Student: The target is the Antitoxin SocA-like Panacea domain-containing protein from Campylobacterales.

Target sequence: MKASDVAKYILKNSSKRLSNLELQKTLYFAEVDFIKEHKKSLIDDNFEAWQFGPVVRDVYMEYRDYGANSIDVPDNQEKLDLSDAEKETIAKTIKQCNNKSYWDLVGETHREGGAWDKTYQKGQKKIIDKELIRKEAK

Starting minibinder sequence: SADEEYEKLLKEIMSLKAEKEPNFEEIDRLFSKMLDIAIENDDQQAAVIIGNIAMHDGLFAEFYKKFPPSLKKNPEMQKVIERAARQQ

Here is the predicted structure of the unmutated complex.
């Protein structure tokens, strides 16, 4: 799926309003959880290693005008074509992320030996190799 | 709460980084303030997360000077200290 479509689904189905930064964490953990459960990628887009965790650049830029504020829930009836497996994983990930502070989620993405840890360099915003994400998801 | 203070500082840092010419000195200063909050609240988990980021950002030697003994003895922080020493 496109990350933008997964992001819209997350925003529509979250029990709380999410900032752009919170959305990025939920996107990343949805990818990780889906790989754990189904052994294949959910999100086609690349994640980049930013200072405070993995980010999908195009999704970040889509919602940049909100700054640090919560993103408005999409009010349209746009149909998102998700499988039952995709919906189930994303719903579980939303719930798990919403029960943690943003700061705790940052720590989880930064764990030693993880995909971010092996990729991040100050100021570089490097693309995280998808194989590293698959290894983290094991 | 301390979590609310970290979130506010993180958002401010990200806003500064989005500028065409980011003020990296101010960004690093705000990040150092996050460590001060973690130490003040005896929040060792947050301090370990901040220490790990500081290691990657080349700030660890400066941040280490602020560590109280209890944080230096923390087993997770010791892993960061050892890794920082190997990277210099």
């Amino acid at each position: 799926m496109k990350a933008s479509d997964v992001a819209k689904y997350i925003l529509k189905n979250s029990s709380k309003r999410l900032s752009n930064l919170e959305l990025q964490k939920t996107l990343y953990f949805a990818e990780v959880d889906f790989i754990k459960e189904h052994k294949k990628s959910l999100i086609d887009d690349n994640f980049e290693a930013w200072q405070f965790g993995p980010v999908v650049r195009d999704v970040y830029m889509e919602y940049r005008d909100y700054g640090a504020n919560s993103i408005d829930v999409p009010d349209n009836q746009e149909k998102l074509d998700l499988s039952d497996a995709e919906k189930e994983t994303i719903a579980k990930t939303i719930k798990q992320c919403n029960n943690k502070s943003y700061w705790d989620l940052v720590g989880e993405t930064h764990r030693e030996g993880g995909a971010w840890d092996k990729t991040y360099q100050k100021g570089q915003k490097k693309i995280i190799d998808k194989e590293l994400i698959r290894k983290e998801a094991k | 709460s301390a979590d609310e203070e970290y979130e506010k500082l993180l958002k401010e840092i990200m806003s500064l980084k989005a500028e065409k010419e980011p003020n990296f000195e101010e960004i690093d200063r705000l990040f150092s303030k996050m460590l001060d909050i973690a130490i003040e609240n005896d929040d060792q988990q947050a301090a370990v997360i901040i220490g790990n980021i500081a290691m990657h950002d080349g700030l660890f030697a400066e941040f280490y000077k602020k560590f109280p003994p209890s944080l230096k003895k923390n087993p997770e922080m010791q892993k960061v200290i050892e890794r920082a020493a190997r990277q210099q």

All structures and outcomes here come from computation, with nothing measured in an experiment.

What happens in the first step, binder Leu10 to Trp?

Tutor: Predicted binding is reduced. Leu10, in helix 1, rests against target Phe52, and with Trp the binder has no reliable placement. The double ring may be too bulky here. The starting design remains the running best.

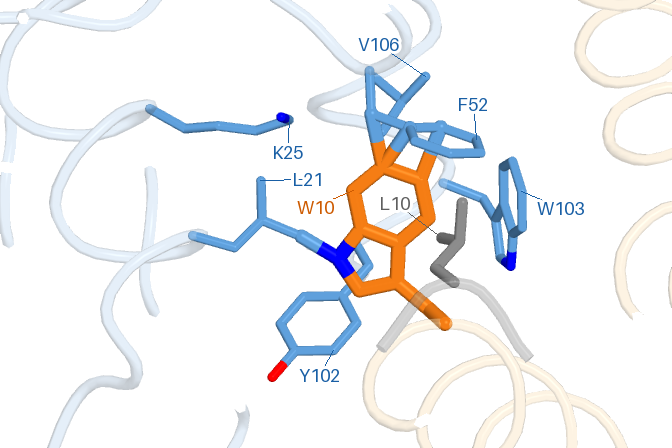
Binder Leu10 to Trp, with the old side chain in gray, the new one in orange and target residues, including Phe52, Tyr102 and Trp103, in blue. These views use one predicted model apiece and draw its polar contacts as dashes; only those that persist from model to model count as bonds in the text.

Student: What about Asp28 to Tyr, in the binder's helix 2?

Tutor: That mutation is computed to be unfavorable. Asp28 forms a salt bridge with target Lys122, which neutral Tyr cannot do. Losing the charge pair is a plausible cause, though the variant's own contacts are uncertain.

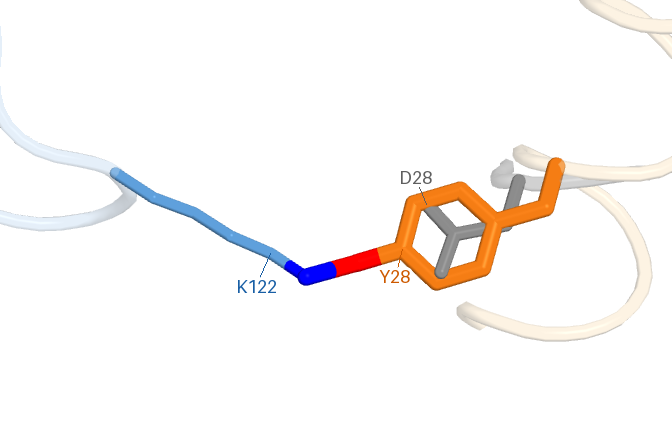
Binder Asp28 to Tyr, beside target Lys122.

Student: And binder Lys79 to Glu, in helix 6?

Tutor: It reduces predicted binding. The mutation reverses a charge and leaves the complex poorly defined, but Lys79 has no consistent contact with the target, so the contacts don't explain the result.

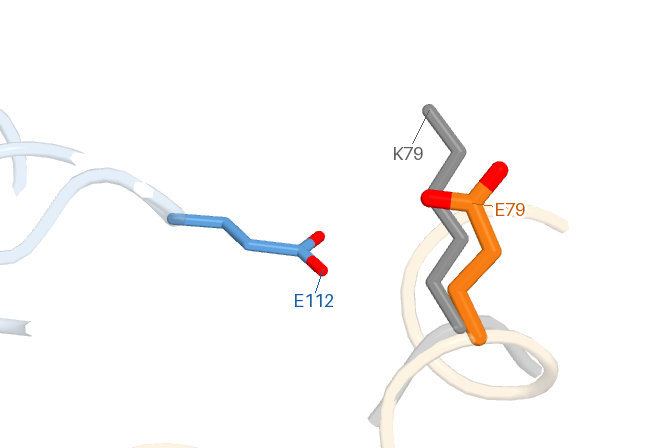
Binder Lys79 to Glu, overlaid on the earlier design's pose near target Glu112.

Student: How does binder Ile49 to Trp fare?

Tutor: It is computed to be unfavorable. Ile49, in helix 3, lies against target Trp103 and Gly107. Glycine lets a neighbor come close to the target's backbone, perhaps leaving too little room for Trp. No dependable arrangement emerges for the variant.

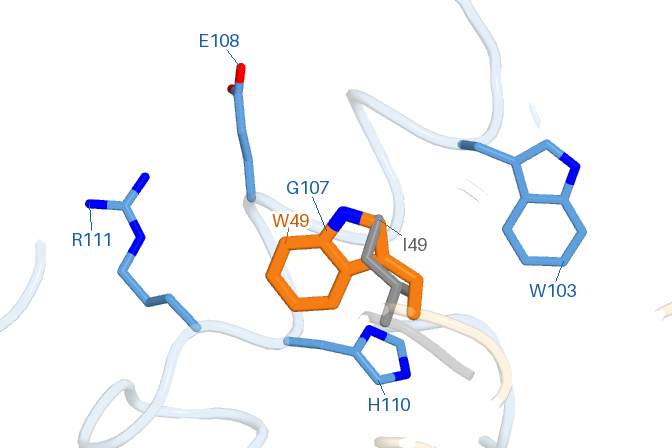
Binder Ile49 to Trp, near target Trp103, Gly107 and His110.

Student: What does Asp57 to Asn do in that same helix?

Tutor: Predicted binding is reduced. Binder Asp57 hydrogen bonds to target Gln51 and Tyr120, and meets target Lys122 through packing and a backbone hydrogen bond. With Asn, the docking is uncertain. The amide is similar in size but neutral, so the charge or the second accepting oxygen may matter.

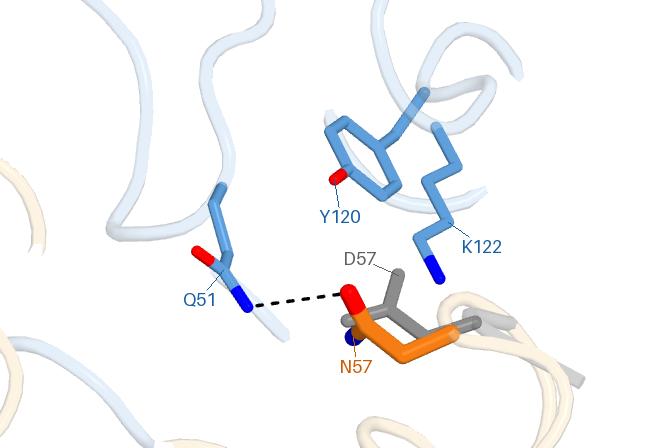
Binder Asp57 to Asn, with target Gln51, Tyr120 and Lys122.

Student: And binder Ala46 to Gln?

Tutor: This step is computed to be unfavorable. Ala46, also in helix 3, sets its methyl group against target Trp103. A longer, polar side chain may fit poorly beside that ring, although the variant yields no trustworthy structure to check.

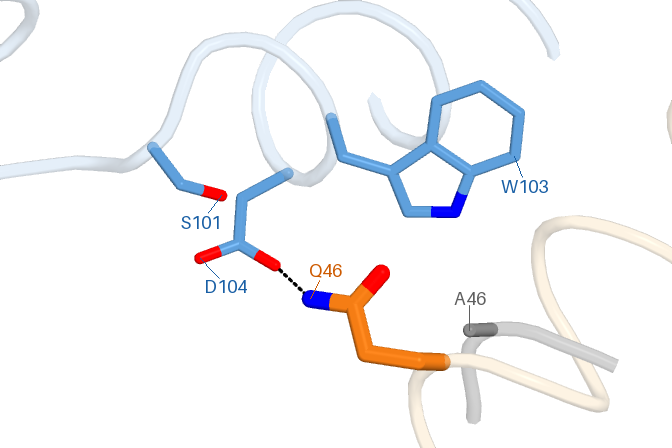
Binder Ala46 to Gln, near target Ser101, Trp103 and Asp104.

Student: What comes of binder Leu10 to Lys?

Tutor: Predicted binding is reduced. Leu gives target Phe52 a nonpolar partner, whereas Lys would bring a charge that is costly to bury. That is an inference, since the binder's position is unresolved.

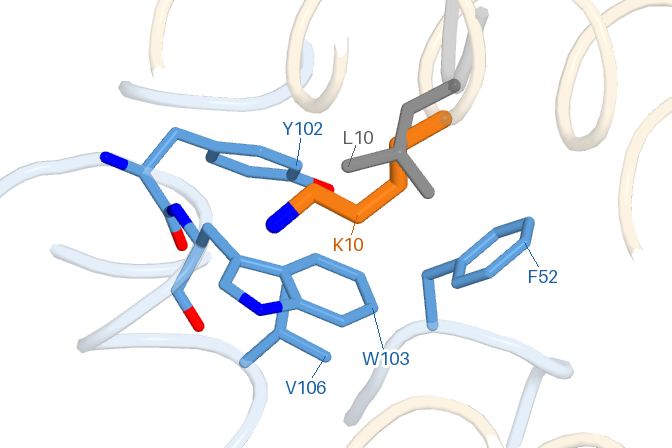
Binder Leu10 to Lys, overlaid on the earlier design's pose near target Phe52, Tyr102 and Trp103.

Student: How about Lys72 to Leu, in the binder's helix 5?

Tutor: It is computed to be unfavorable. Lys72 makes no lasting contact with the target, yet the Leu variant cannot be placed with confidence. The contacts offer no explanation.

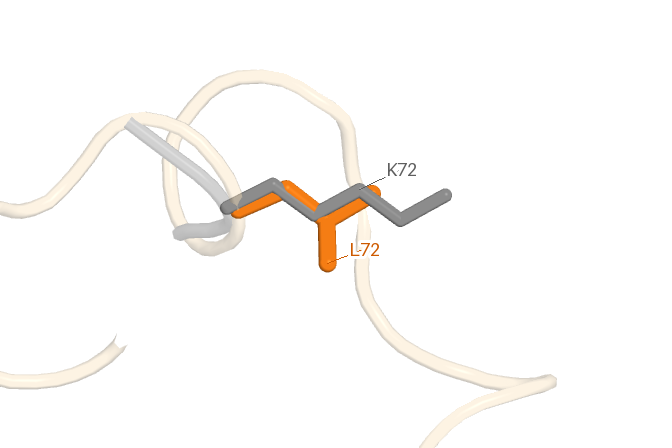
Binder Lys72 to Leu, overlaid on the earlier design's pose, with no target residue close enough to draw.

Student: What about binder Asp57 to Ser?

Tutor: Predicted binding is reduced, and the bound arrangement is unclear. Ser may be too short to reach both target Gln51 and Tyr120 as Asp does, and like Asn it lacks the negative charge.

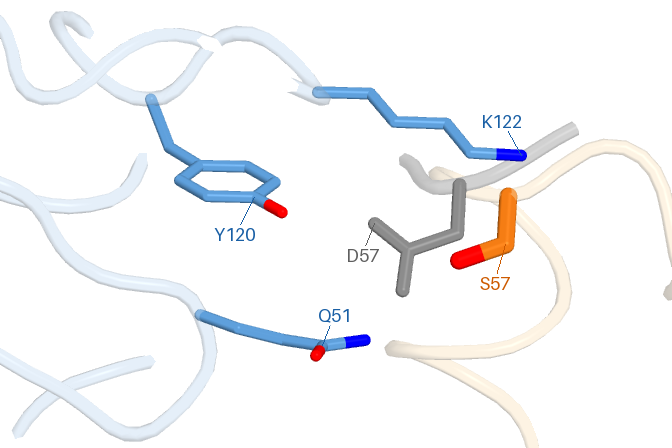
Binder Asp57 to Ser, with target Gln51, Tyr120 and Lys122.

Student: And its neighbor in helix 3, His56 to Ser?

Tutor: That is computed to be unfavorable. Binder His56 nestles against target Trp116 and Tyr120 and hydrogen bonds to target Asp117. A small hydroxyl probably cannot do both jobs, though the new contacts cannot be read reliably.

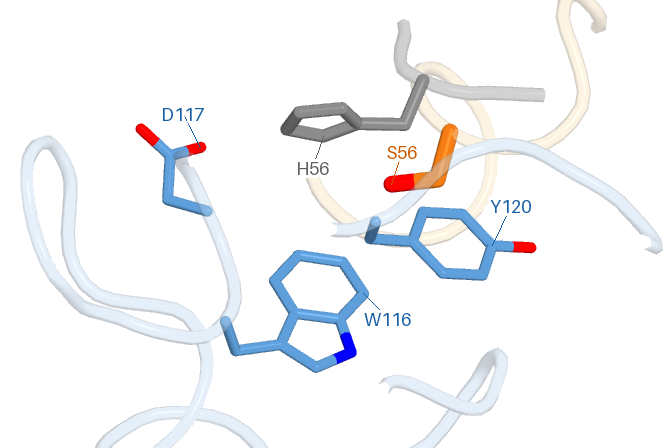
Binder His56 to Ser, overlaid on the earlier design's pose near target Trp116, Asp117 and Tyr120.

Student: What happens with binder Ile53 to Leu?

Tutor: It reduces predicted binding. Ile53, in helix 3, fits among target Gln51, Phe52 and His110, while the Leu variant has no settled position. The two side chains differ only in branching, so shape may matter here.

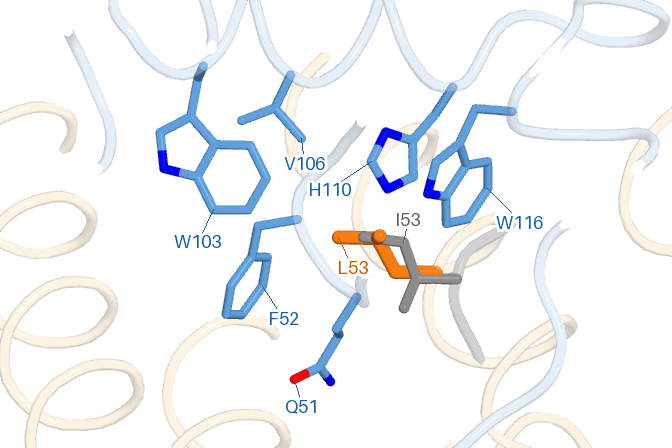
Binder Ile53 to Leu, among target Gln51, Phe52 and His110.

Student: And Ile53 to His?

Tutor: Also computed to be unfavorable. A flat, polar ring may replace Ile poorly against target Phe52, and the docking is again doubtful. The starting design is still the running best. Since even mutations without steady target contacts unsettle it, it may be marginal, which makes these explanations tentative.

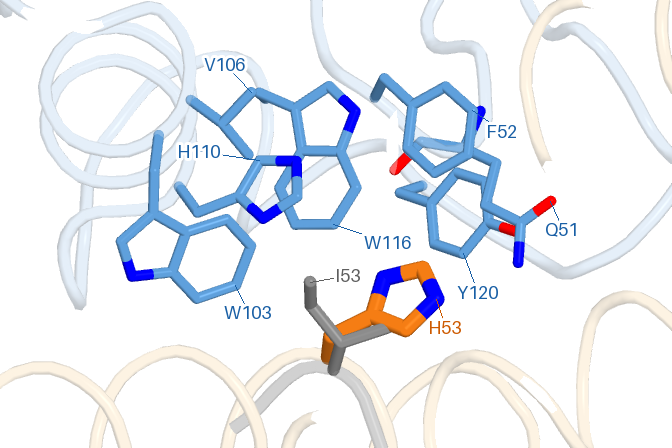
Binder Ile53 to His, near target Gln51, Phe52, His110 and Trp116.

Student: What does binder Lys11 to Ala do?

Tutor: Predicted binding is greatly improved, and this becomes the running best. In helix 1, both Lys and Ala touch target Ala68. Elsewhere, binder Lys17 gains a backbone hydrogen bond to target Lys125 and binder Arg83 gains a salt bridge with target Glu112, while binder Asp57 loses its backbone hydrogen bond to target Lys122. Removing a long, charged side chain may let the helix seat better against the target's loop.

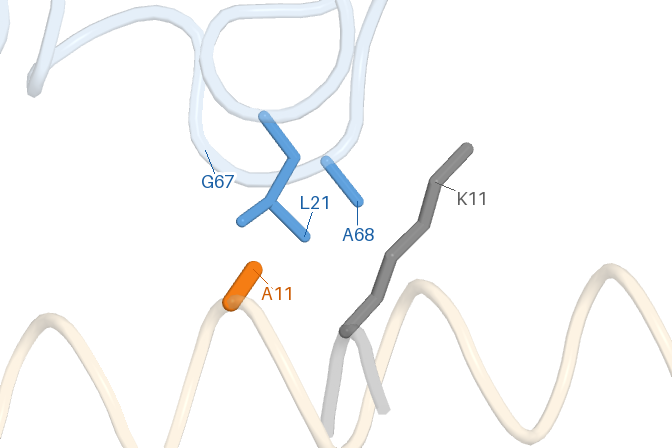
Binder Lys11 to Ala, near target Leu21, Gly67 and Ala68.

Student: With Ala11 in place, what about binder Leu10 to Met?

Tutor: It is computed to be favorable, and Met10 joins the running best. In this background Leu10 touches target Leu21, Phe52 and Tyr102, and Met keeps the same partners. Its flexible, nonpolar chain may follow the hydrophobic surface more closely, without the bulk of Trp or the charge of Lys.

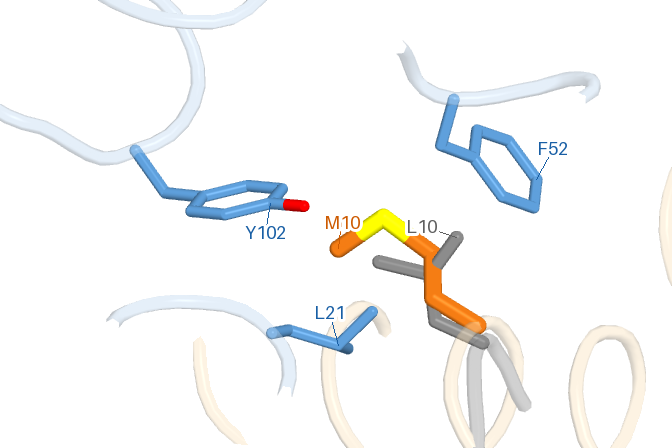
Binder Leu10 to Met, with target Leu21, Phe52 and Tyr102.

Student: How does binder Ile53 to Tyr fare?

Tutor: Predicted binding is sharply reduced. The fit of Ile against target Gln51, Phe52 and His110 gives way to an uncertain complex. Together with Leu and His, this suggests a site suited to the compact, beta-branched shape of Ile, which stays.

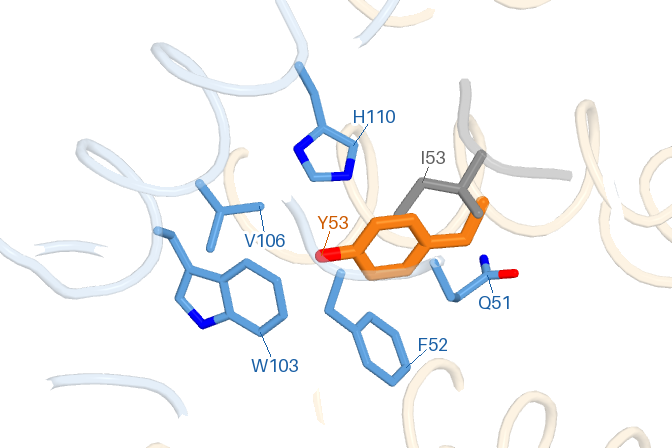
Binder Ile53 to Tyr, near target Gln51, Phe52, Trp103 and His110.

Student: And Phe31 to Trp, in the binder's helix 2?

Tutor: That is computed to be strongly unfavorable. Phe31 leans on target Phe52. Trp keeps that contact and also touches and hydrogen bonds to target Gln51, while binder Met10 reaches target Trp103. However, binder Ile53 loses contact with target Phe52. The larger ring may disturb the central packing by more than the added contacts repay, so Phe31 is kept.

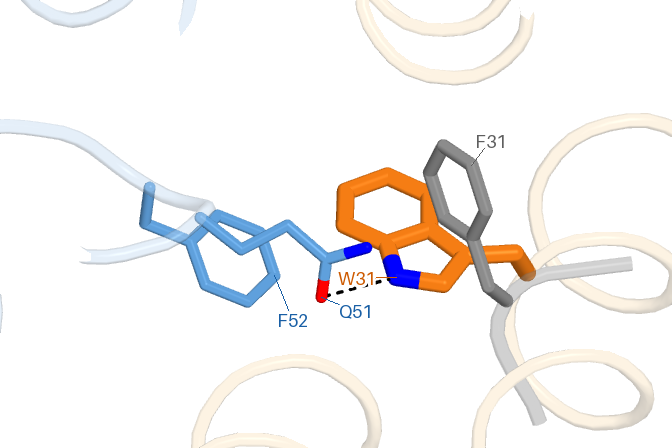
Binder Phe31 to Trp, beside target Gln51 and Phe52.

Student: What about binder Arg83 to Lys?

Tutor: Predicted binding is reduced, so Arg stays. From helix 6, Arg83 lies along target Glu112 and forms salt bridges with both it and target Asp117. Lys retains only the Asp117 bridge, and binder Lys17 loses its hydrogen bond to target Gln51. The broad guanidinium group probably spans the two acids better than a single amine can.

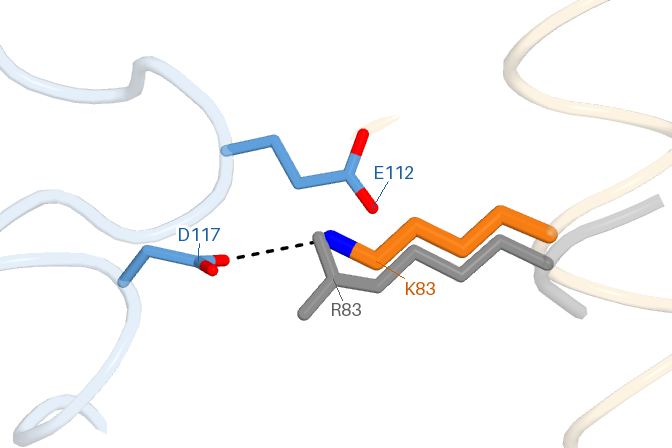
Binder Arg83 to Lys, with target Glu112 and Asp117.

Student: What comes of binder Glu7 to Lys?

Tutor: Predicted binding is essentially unchanged. Glu7, in helix 1, sits near the like charge of target Glu22. Lys turns that into a salt bridge, and binder His56 adds packing against target Asp117. Water may screen the charge pair enough that it counts for little. The running best keeps Glu7.

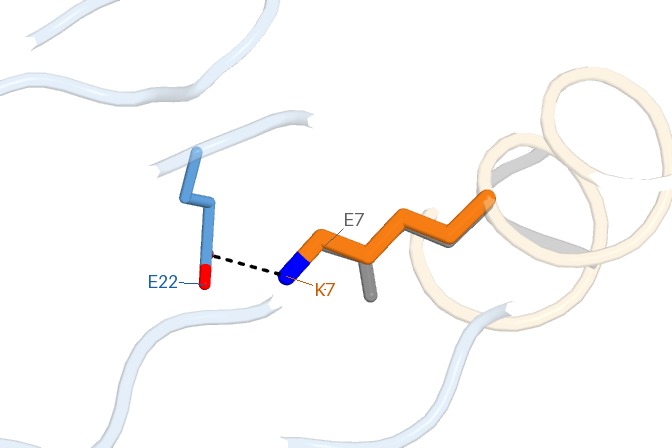
Binder Glu7 to Lys, beside target Glu22.

Student: And binder Lys17 to Glu?

Tutor: It is computed to be strongly favorable and becomes the running best. Lys17, in helix 1, touches target Gln51 and hydrogen bonds to it and to target Tyr120. Glu gives up the Tyr120 bond, lies against target Trp50 and Gln51, and hydrogen bonds to the backbone of Gln51. The backbone hydrogen bond to target Lys125 persists.

Nearby, binder Ser15 gains a backbone hydrogen bond to target Arg64, and binder Ala18 meets target Trp50 and Tyr60. A carboxylate can accept a hydrogen bond from a backbone NH, as the Lys side chain cannot, and this may draw the end of the helix closer.

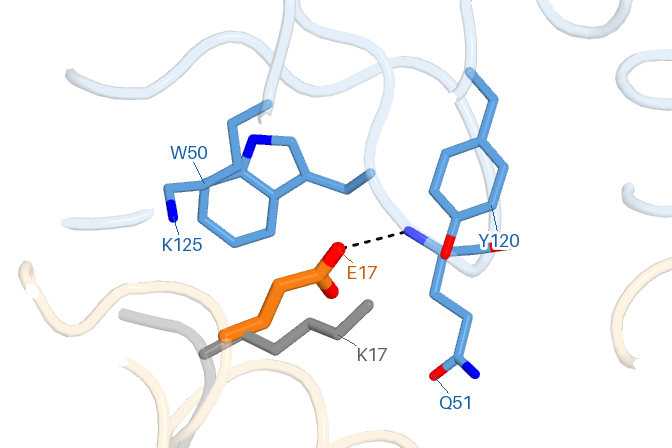
Binder Lys17 to Glu, with target Trp50, Gln51, Tyr120 and Lys125.

Student: Which design ranks highest overall?

Tutor: The one combining Lys11 to Ala, Leu10 to Met and Lys17 to Glu. Its predicted binding is greatly improved over the start, and its interface is modelled with confidence.

Final sequence: SADEEYEKLMAEIMSLEAEKEPNFEEIDRLFSKMLDIAIENDDQQAAVIIGNIAMHDGLFAEFYKKFPPSLKKNPEMQKVIERAARQQ

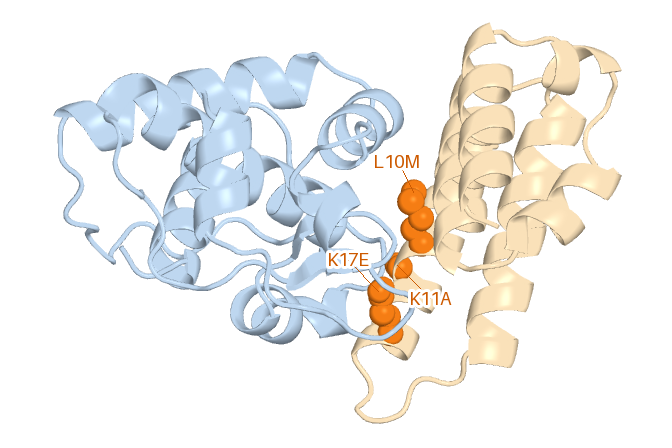
The whole final complex, with the target in pale blue, the binder in pale orange and the changed side chains Met10, Ala11 and Glu17 as orange spheres.

Student: So what does this target want from a binder?

Tutor: The predictions favor a closely fitted nonpolar center. Binder Met10, Phe31 and Ile53 surround target Phe52, while binder Ala46 and Ile49 help cover target Trp103. The largest computed gains lie along helix 1, with a small Ala11 facing target Gly67 and Ala68, and an acidic Glu17 reaching the backbone of target Gln51.

Around that center, they favor keeping specific polar partners: binder Asp28 for target Lys122, binder Asp57 for target Gln51 and Tyr120, binder His56 for target Trp116, Asp117 and Tyr120, and binder Arg83 for target Glu112 and Asp117.

They disfavor Trp at binder positions 10, 31 and 49, Lys at 10, Gln at 46, and Leu, His or Tyr at 53, though the lessons drawn only from the starting design are less certain. An added hydrogen bond or salt bridge does not by itself improve predicted binding, so judge each mutation by what happens to the packing around it as well.